The target is a ribosome maturation protein SDO1/SBDS C-terminal domain-containing protein from Agaricomycetes, possibly just one domain of it: MRVRVTMPVNDGKRLREQIVEGAEKVEGDEMGQEEWEVVMLIDPGQFRVMNELLQKECKGKGRIETMSFAATASS

The starting binder is an antibody Fv: VH: EVQLVQSGAEVKKPGASVKVSCEASGYTIADHVTNWVRQATGQGPEWMGWMDLEYGYTGYAQKFQGRVTLTGDTSISTAYMELSSLRSEDTAVYYCARQFLDTTLNVRIILDLWGRGTLVTVSS VL: DIVMTQSPSILSASVGDRVTITCRASQTIKTYLAWYQQKPAEAPKLLIYKASTLQSGVPSRFSGSGSGTEFTLTISSLQPDDFGIYYCQQGFSALLNFGQGTKVEIK

Computed backbone of the complex, before any changes:
């Protein structure tokens, strides 16, 4: 699955190596003035683990978004 | 006890479809990614696809794209695999398996819990 | 697709022997390699993940090593319960690939 991860730049500097290690492929990696943005191909387990990591390590300021997916009803 | 309980063996004719169920017991299926793997007699396992029932994400092996559909019902903690346009080559044991989740992002894809398998026999 | 090739295809050994199974990947998978054991009429069982980490409940006579493209599974002293088929699996790519298997049988 293709995802976009964004977080404050200082958190990005600290977490970048760990985040990109979770990816099969990195398609974009931009360390801006205020935010780090990375676009990656990941497996679905990594999506869940990254979402939890962002909550724990970024004080709620990190985001992970799917860029292309087929939604299936879960309930 | 944590386990995956699969539906029983099936015998199908070429061109039919089969739907195999996989019920999670002792854990909530929506909390994990479920994979489907098949194994023909005397062969190694062959990955078919994965599904995340909570977020509705699926991924399919290219070989099965267009013939396999992964679905689920979180209210009964059950995943389903449906394979259409069956051929004799599809005769195999079909497994569901849970992907292990590790908070350190350094384990990737491993299958830590497997169902007992469902034999699907396709014969004329 | 990452082709996983195991050797030997069949390994005949006696109880108490040290046995080694090799798995080669067609491209680097870093350390994202798992080993499974499958006994007759059973589902595969996870033994080792991340190349060298033992799954809970797996006897310490099992060990794994390797990185990149070459990996090994070692059983230090083969027991009667260890006969069966062993599979390696790459977890680096979301398109999971398994080896063809190594059958460990009584000599």
């Amino acid at each position: 699955m293709r995802v976009r991860v964004t977080m404050p730049v200082n958190d990005g500097k600290r977490l970048r190596e760990q985040i990109v290690e979770g990816a099969e492929k990195v398609e974009g990696d931009e360390m801006g003035q205020e935010e780090w943005e990375v676009v990656m191909l990941i497996d679905p387990g990594q999506f869940r683990v990254m979402n939890e990591l962002l909550q724990k390590e970024c004080k709620g300021k990190g985001r992970i978004e799917t860029m292309s997916f087929a939604a299936t009803a879960s309930s | 006890e944590v386990q995956l309980v699969q539906s029983g063996a099936e015998v199908k004719k070429p061109g039919a479809s089969v739907k195999v169920s996989c019920e999670a017991s002792g854990y909530t299926i929506a909390d994990h990614v479920t994979n489907w793997v098949r194994q023909a007699t005397g062969q190694g396992p062959e990955w078919m696809g994965w599904m995340d029932l909570e977020y509705g994400y699926t991924g399919y092996a290219q070989k099965f794209q267009g013939r396999v559909t992964l679905t689920g019902d979180t209210s009964i903690s059950t995943a389903y695999m449906e394979l259409s346009s069956l051929r004799s080559e599809d005769t195999a044991v079909y497994y569901c398996a849970r992907q292990f989740l590790d908070t350190t992002l350094n384990v990737r894809i491993i299958l830590d819990l497997w169902g007992r398998g469902t034999l699907v026999t396709v014969s004329s | 697709d990452i082709v996983m090739t195991q050797s030997p295809s069949i390994l005949s050994a006696s109880v108490g022997d040290r046995v080694t199974i090799t798995c080669r990947a067609s491209q680097t998978i870093k350390t994202y390699l798992a080993w499974y054991q499958q006994k007759p009429a059973e589902a595969p069982k996870l033994l080792i993940y991340k190349a060298s980490t033992l799954q809970s409940g797996v006897p310490s006579r099992f060990s794994g090593s390797g990185s990149g493209t070459e990996f090994t599974l070692t059983i230090s002293s083969l027991q009667p319960d260890d006969f069966g088929i062993y599979y390696c699996q790459q977890g680096f790519s979301a398109l999971l690939n398994f080896g063809q298997g190594t059958k460990v049988e009584i000599k």

The site centers on the target's Asp43 and the helix that follows, including Pro44, Phe47 and Arg48. Gln18, Glu21 and Glu24 line one side, Met1 and Thr66 another. Antibody residues are marked HC (heavy chain) or LC (light chain) and numbered sequentially along each chain; unmarked residues are the target's. All structures and binding outcomes here are computed predictions, not laboratory measurements.

## Design 1: HC V33Y and L105T

HC Val33 rests on Pro44, and HC Leu105 on Gln18, Val49 and Met50. Do these mutations lower predicted binding?

Yes, and the model finds no reliable pose. Tyrosine may crowd Pro44, or threonine may cover too little of the greasy Val49–Met50 patch. The starting Fv remains the working design.

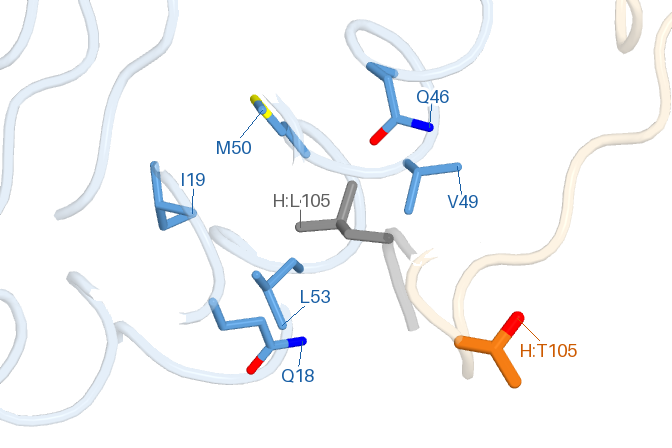
HC L105T overlaid on the earlier pose near Gln18, Val49 and Met50, with the old side chain gray, the new one orange and the target blue. Throughout, dashed lines are the polar contacts of just the one model drawn; some don't hold up in repeat predictions, and the text doesn't count them.

## Design 2: HC Y57I

HC Tyr57, in CDR-H2, lies against Met1, Phe47 and Thr66. Where does isoleucine land relative to the working design?

On par in predicted binding, so it is not kept. Isoleucine reaches only Met1, suggesting that a smaller nonpolar group can suffice.

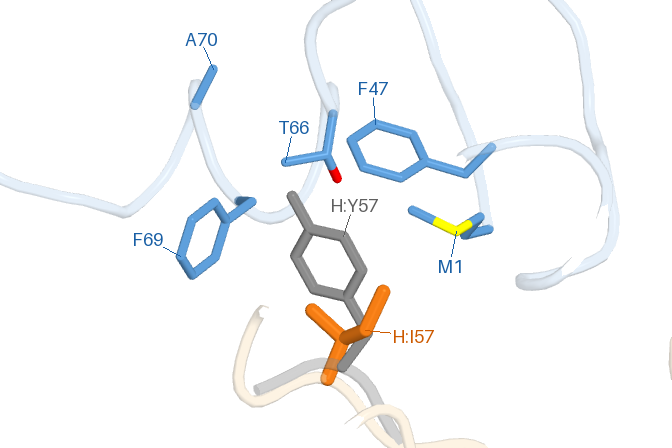
HC Y57I beside Met1, Phe47 and Thr66.

## Design 3: HC Y57E and D102E

HC Tyr57 covers that same patch, while HC Asp102 grazes Val49. True or false: this variant should bind about as well as the working design?

False; it is predicted to bind worse, with no dependable pose, and is dropped. A charge beside Met1 and Phe47 is plausibly costly, though the second mutation may contribute.

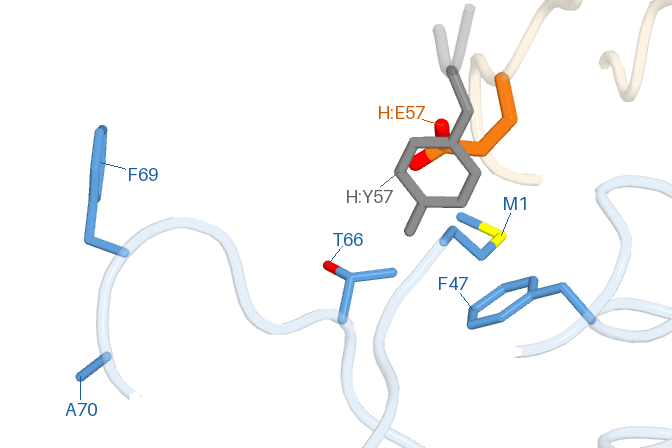
HC Y57E near Met1, Phe47 and Thr66.

## Design 4: HC D52W

HC Asp52 forms a salt bridge with Arg48. Is tryptophan a good or bad idea here?

A bad one: predicted binding drops, and tryptophan is rejected. No convincing pose emerges, perhaps because its bulky double ring fits poorly beside Arg48.

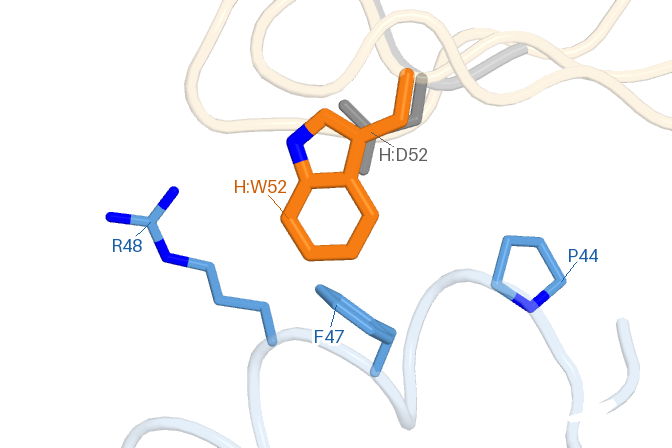
HC D52W with Pro44, Phe47 and Arg48.

## Design 5: HC Y57F and I109G

HC Tyr57 touches Met1, Phe47 and Thr66; HC Ile109, in CDR-H3, leans on Asp43. Is this an improvement or a regression?

A predicted improvement, and the new working design. Phenylalanine keeps the tyrosine's contacts, while HC Gly109 hydrogen-bonds to Asp43 through its backbone. HC Arg108 now meets Asp43 and LC Phe92 meets Glu24, though hydrogen bonds to Glu21 disappear. Removing a greasy side chain may let the loop settle against the acid, but neither mutation is tested alone.

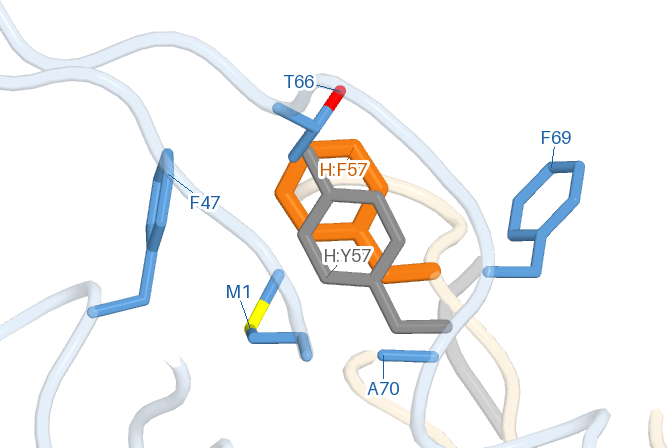
HC Y57F against Met1, Phe47 and Thr66.

## Design 6: HC V107L and LC A94N

HC Val107 brushes Gln46, and LC Ala94 now only skims Glu24 and Pro44. Does predicted binding go down?

No, it goes up, and both mutations carry forward. The leucine still makes scant contact, but the asparagine hydrogen-bonds to the backbone of Ile42. That bond, which alanine's methyl cannot make, is one possible explanation.

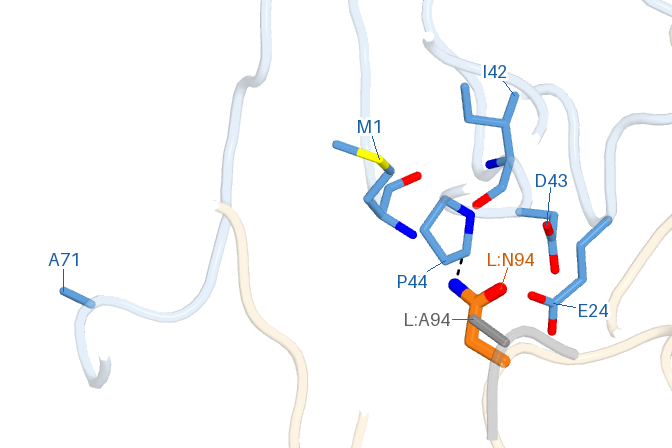
LC A94N near Glu24, Ile42 and Pro44.

## Design 7: HC Q99H

HC Gln99 hydrogen-bonds to Asp43. Does histidine place the variant above or below the working design?

Above it in predicted binding, so histidine stays. It keeps the hydrogen bond and also presses against Asp43. The rigid ring probably supplies a donor and a closer fit together.

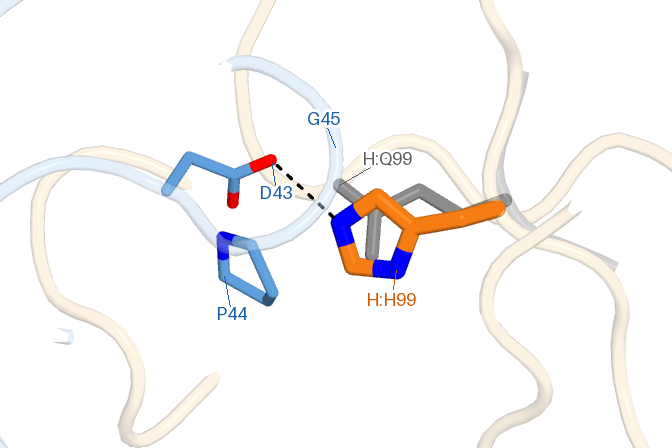
HC Q99H beside Asp43, Pro44 and Gly45.

## Design 8: HC D52E and L101Q

HC Asp52 pairs with Arg48, while HC Leu101 lightly touches Gly45 and Arg48. Is it true that these mutations leave binding about equal?

No; the variant is predicted to bind worse and is set aside. The glutamine rests on Gly45, but the glutamate holds no lasting contact, and HC Asp31 pairs with Arg48 instead. Keeping a charge need not keep a salt bridge, probably because the longer side chain misplaces it.

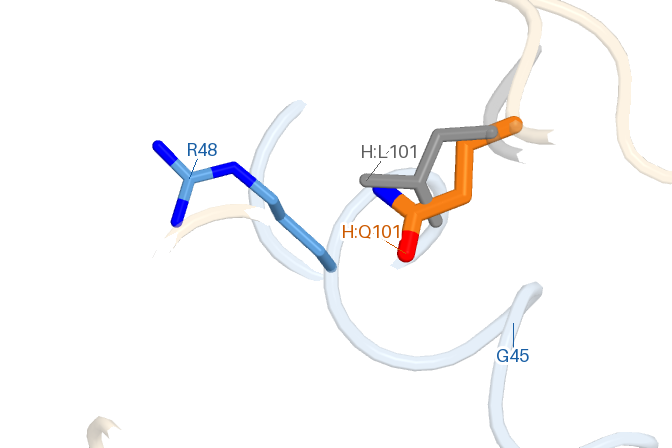
HC L101Q near Gly45 and Arg48.

## Design 9: HC V33Q and LC Y32I

HC Val33 sits on Pro44, and LC Tyr32 grazes Glu21 and Gly22. Do these mutations help or hurt?

They hurt predicted binding badly and are discarded. The glutamine bonds to the backbone of Gly45, the isoleucine loses touch, and the pose shifts, separating HC His99 from Asp43 and HC Phe57 from Thr66. One new bond seems poor compensation for disturbing the surrounding fit.

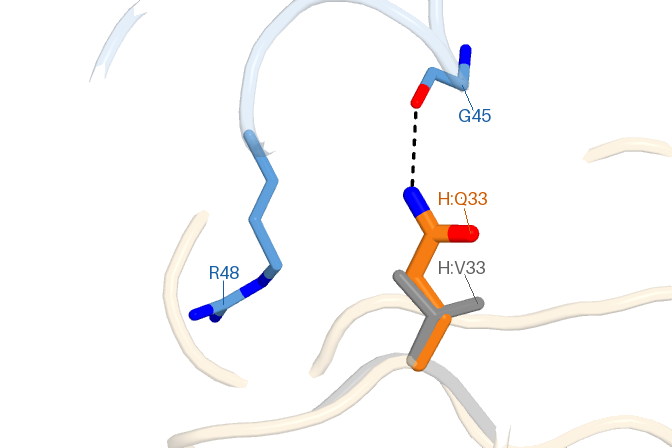
HC V33Q near Gly45 and Arg48, with the old binder overlaid on the new pose.

## Design 10: HC Y55K and LC L95V

HC Tyr55 lies against Phe47 and Arg48; LC Leu95 has no regular target contact. Is this a step forward or back?

A step back in predicted binding, so neither is kept. Lysine hardly reaches Phe47, valine stays out of contact, and LC Asn94 trades its Ile42 bond for one to Glu24. Losing an aromatic partner for Phe47 and adding positive charge near Arg48 could both matter.

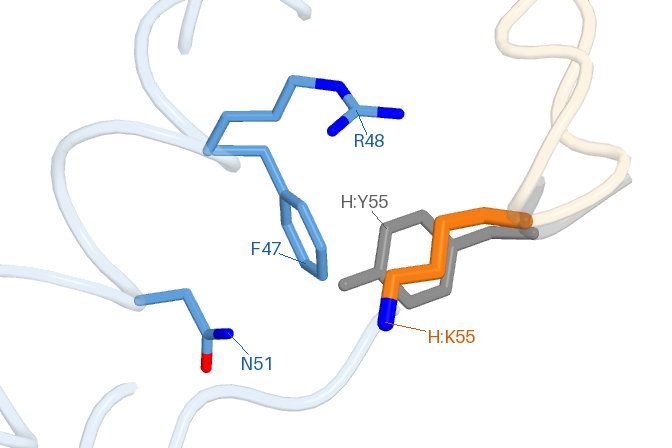
HC Y55K beside Phe47, Arg48 and Asn51.

## Design 11: HC D52G, HC L105Y and LC K30F

HC Asp52 pairs with Arg48, HC Leu105 covers Gln46, Val49 and Met50, and LC Lys30 skims Ala23. Does predicted binding fall?

Yes, steeply, and the working design stands. The tyrosine adds contacts with Gln18 and Leu53 and bonds to the backbones of Val49 and Met50, but neither glycine nor phenylalanine engages the target. Arg48 loses its backbone partners at HC Ala30 and HC Asp31, though it gains a salt bridge to the latter. That disruption may outweigh the tyrosine's additions.

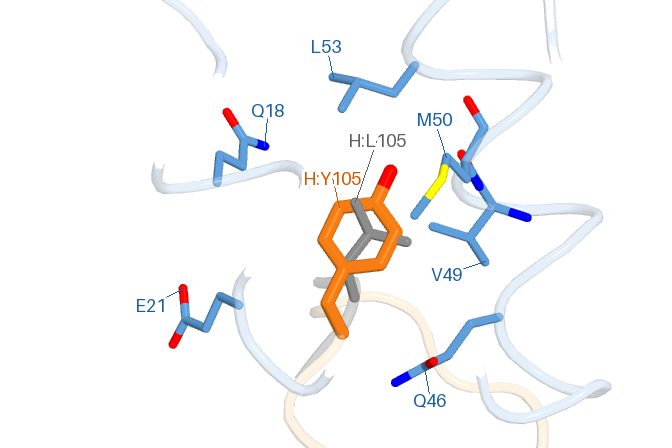
HC L105Y among Gln18, Val49, Met50 and Leu53.

## Design 12: HC L107V and LC N94A

HC Leu107 brushes Gln46, and LC Asn94 bonds to the Ile42 backbone. Where does restoring the original residues leave the variant?

Below the working design in predicted binding. Valine still brushes Gln46, while alanine loses the bond and only grazes Glu24. This supports keeping the pair from design 6, without separating their effects.

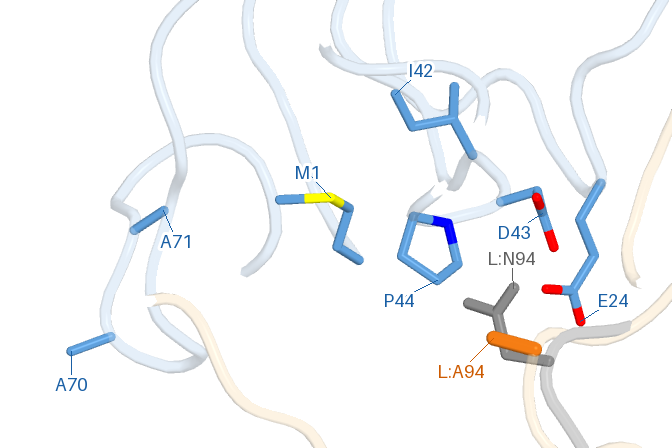
LC N94A near Glu24 and Ile42.

## Design 13: HC H32R, D52Y and N106L

HC Asp52 pairs with Arg48, which HC His32 only just reaches; HC Asn106 skims Glu21 and Gly22. True or false: binding should stay about the same?

False; the variant is predicted to bind better and becomes the working design. The tyrosine hydrogen-bonds to Arg48, HC Asp31 takes over the salt bridge, and the leucine rests on Glu21. The new arginine has no persistent contact. Credit cannot be divided, but position 52 apparently needs no charge when Arg48 has other acidic partners.

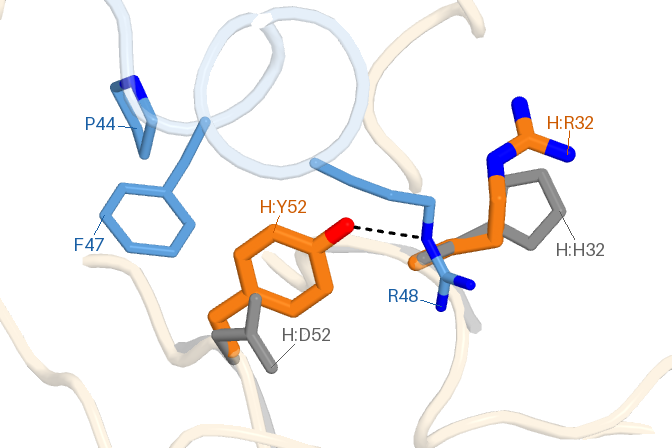
HC D52Y and H32R with Pro44, Phe47 and Arg48.

## Design 14: HC D31Y, V33Y and D102I

HC Asp31 holds Arg48 by a salt bridge and a backbone bond, HC Val33 rests on Pro44, and HC Asp102 grazes Gln46 and Val49. Is this trio a good idea?

No; predicted binding drops sharply, no trustworthy pose is found, and the trio is rejected. Arg48 is deprived of an acidic partner, and tyrosine may again crowd Pro44, though neither effect is isolated.

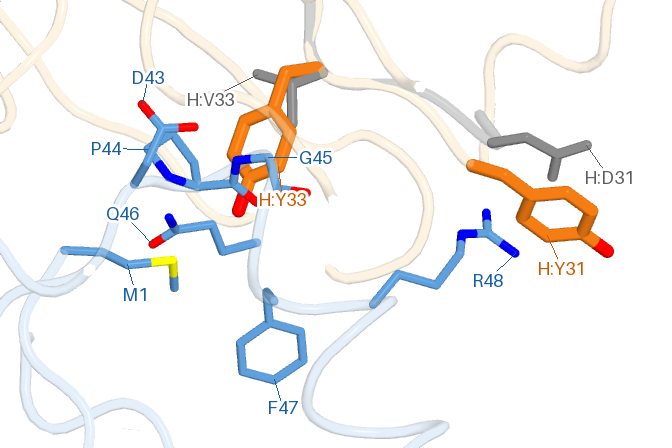
HC V33Y and D31Y overlaid on the earlier pose around Pro44 and Arg48.

## Design 15: HC T103S and LC L95T

HC Thr103 hardly touches Val49, and LC Leu95 has no stable contact. Is this an improvement or a regression?

Neither; predicted binding is level, and the working design stays. Both positions remain peripheral. The LC Asn94 bond to Ile42 and the HC Arg108 salt bridge to Glu24 vanish while LC Asn94 bonds to Glu24, so those particular links may be replaceable.

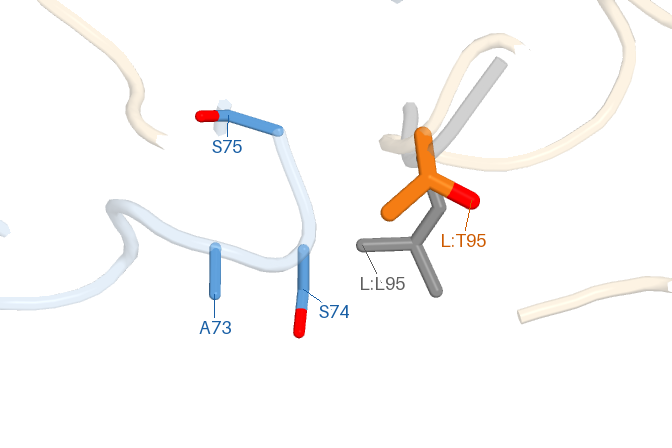
LC L95T near Ala73, Ser74 and Ser75.

## Design 16: HC R108K

HC Arg108 hydrogen-bonds to Gln46 and the Gly22 backbone, forms a salt bridge with Glu24 and leans on Asp43. Does lysine reduce predicted binding?

Yes, so arginine stays. Lysine retains Gly22 and Asp43 but loses Glu24 and Gln46. Its single amino group probably cannot span as many partners as arginine's broad guanidinium.

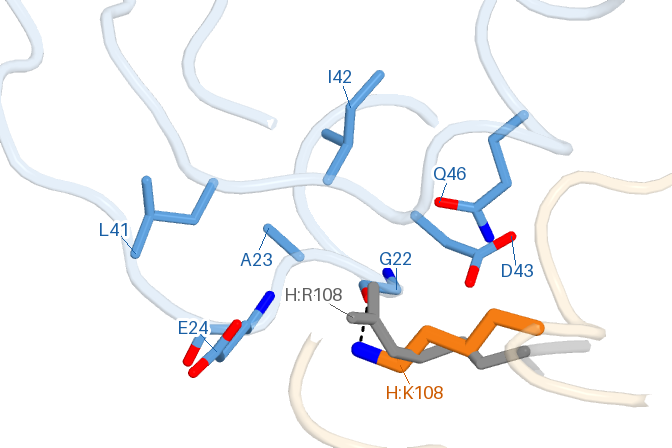
HC R108K among Gly22, Glu24, Asp43 and Gln46.

## Design 17: HC T103S

HC Thr103 sits at the fringe of Val49. Where does serine alone land?

Level with the working design in predicted binding, and it is not adopted. Serine touches Val49 just as lightly, so threonine's methyl appears to add little.

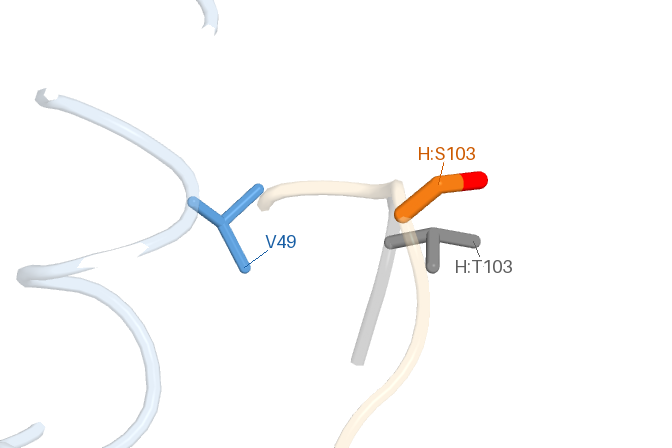
HC T103S beside Val49.

## Design 18: HC Y55V, F57W and G109R

HC Tyr55 touches Phe47, HC Phe57 covers Met1, Phe47 and Thr66, and HC Gly109 bonds to Asp43 through its backbone. Is it true that this variant should match the working design?

No; it is predicted to bind far worse and is dropped. Valine meets Phe47 and Thr66, while tryptophan leaves them for Phe69, keeping Met1. The new arginine forms salt bridges with Glu24 and Asp43, but HC Arg108 loses its own to Glu24, and HC Tyr52 loses its bond to Arg48. The larger side chains may displace useful interactions.

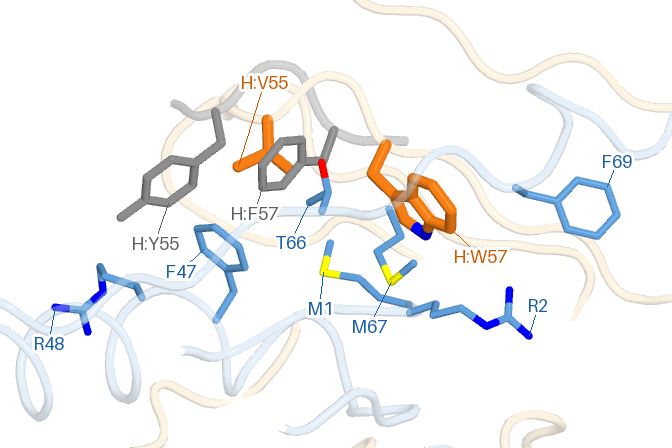
HC F57W and Y55V around Met1, Phe47, Thr66 and Phe69.

## What the target favors

The best overall is design 13: VH: EVQLVQSGAEVKKPGASVKVSCEASGYTIADRVTNWVRQATGQGPEWMGWMYLEYGFTGYAQKFQGRVTLTGDTSISTAYMELSSLRSEDTAVYYCARHFLDTTLLLRGILDLWGRGTLVTVSS VL: DIVMTQSPSILSASVGDRVTITCRASQTIKTYLAWYQQKPAEAPKLLIYKASTLQSGVPSRFSGSGSGTEFTLTISSLQPDDFGIYYCQQGFSNLLNFGQGTKVEIK

It carries HC H32R, D52Y, Y57F, Q99H, N106L, V107L and I109G, plus LC A94N. It is predicted to bind far better than the starting Fv, with moderate confidence in the modelled interface.

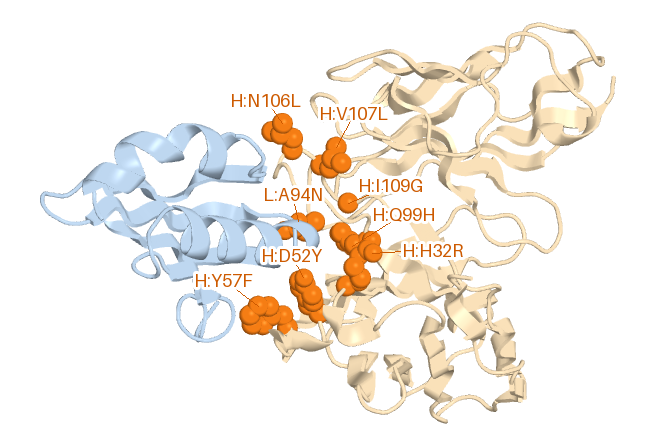
The final complex, with the target pale blue, the binder pale orange and side chains that differ from the start as orange spheres.

The predictions favor surrounding Arg48 with acids and hydrogen-bond partners, here HC Asp31, HC Glu54 and HC Tyr52. The acidic patch at Asp43 and Glu24 suits donors: HC His99, the backbone of HC Gly109 and the broad head of HC Arg108. Histidine over glutamine and arginine over lysine rest on single mutations, making them the clearest preferences.

Elsewhere the predictions favor nonpolar cover: compact HC Val33 and neighboring HC Trp50 on Pro44, HC Tyr55 and HC Phe57 around Phe47 and Met1, and HC Leu105 on Val49 and Met50. HC Leu107 and LC Asn94 are favored as a pair, while HC Thr103 tolerates serine.

The predictions argue against tryptophan at HC 52 and, less certainly because other mutations came along, against larger residues at HC 33, charges beside Phe47 and a bulky residue at HC 109. Extra contacts at one position are a poor guide when established ones nearby are lost.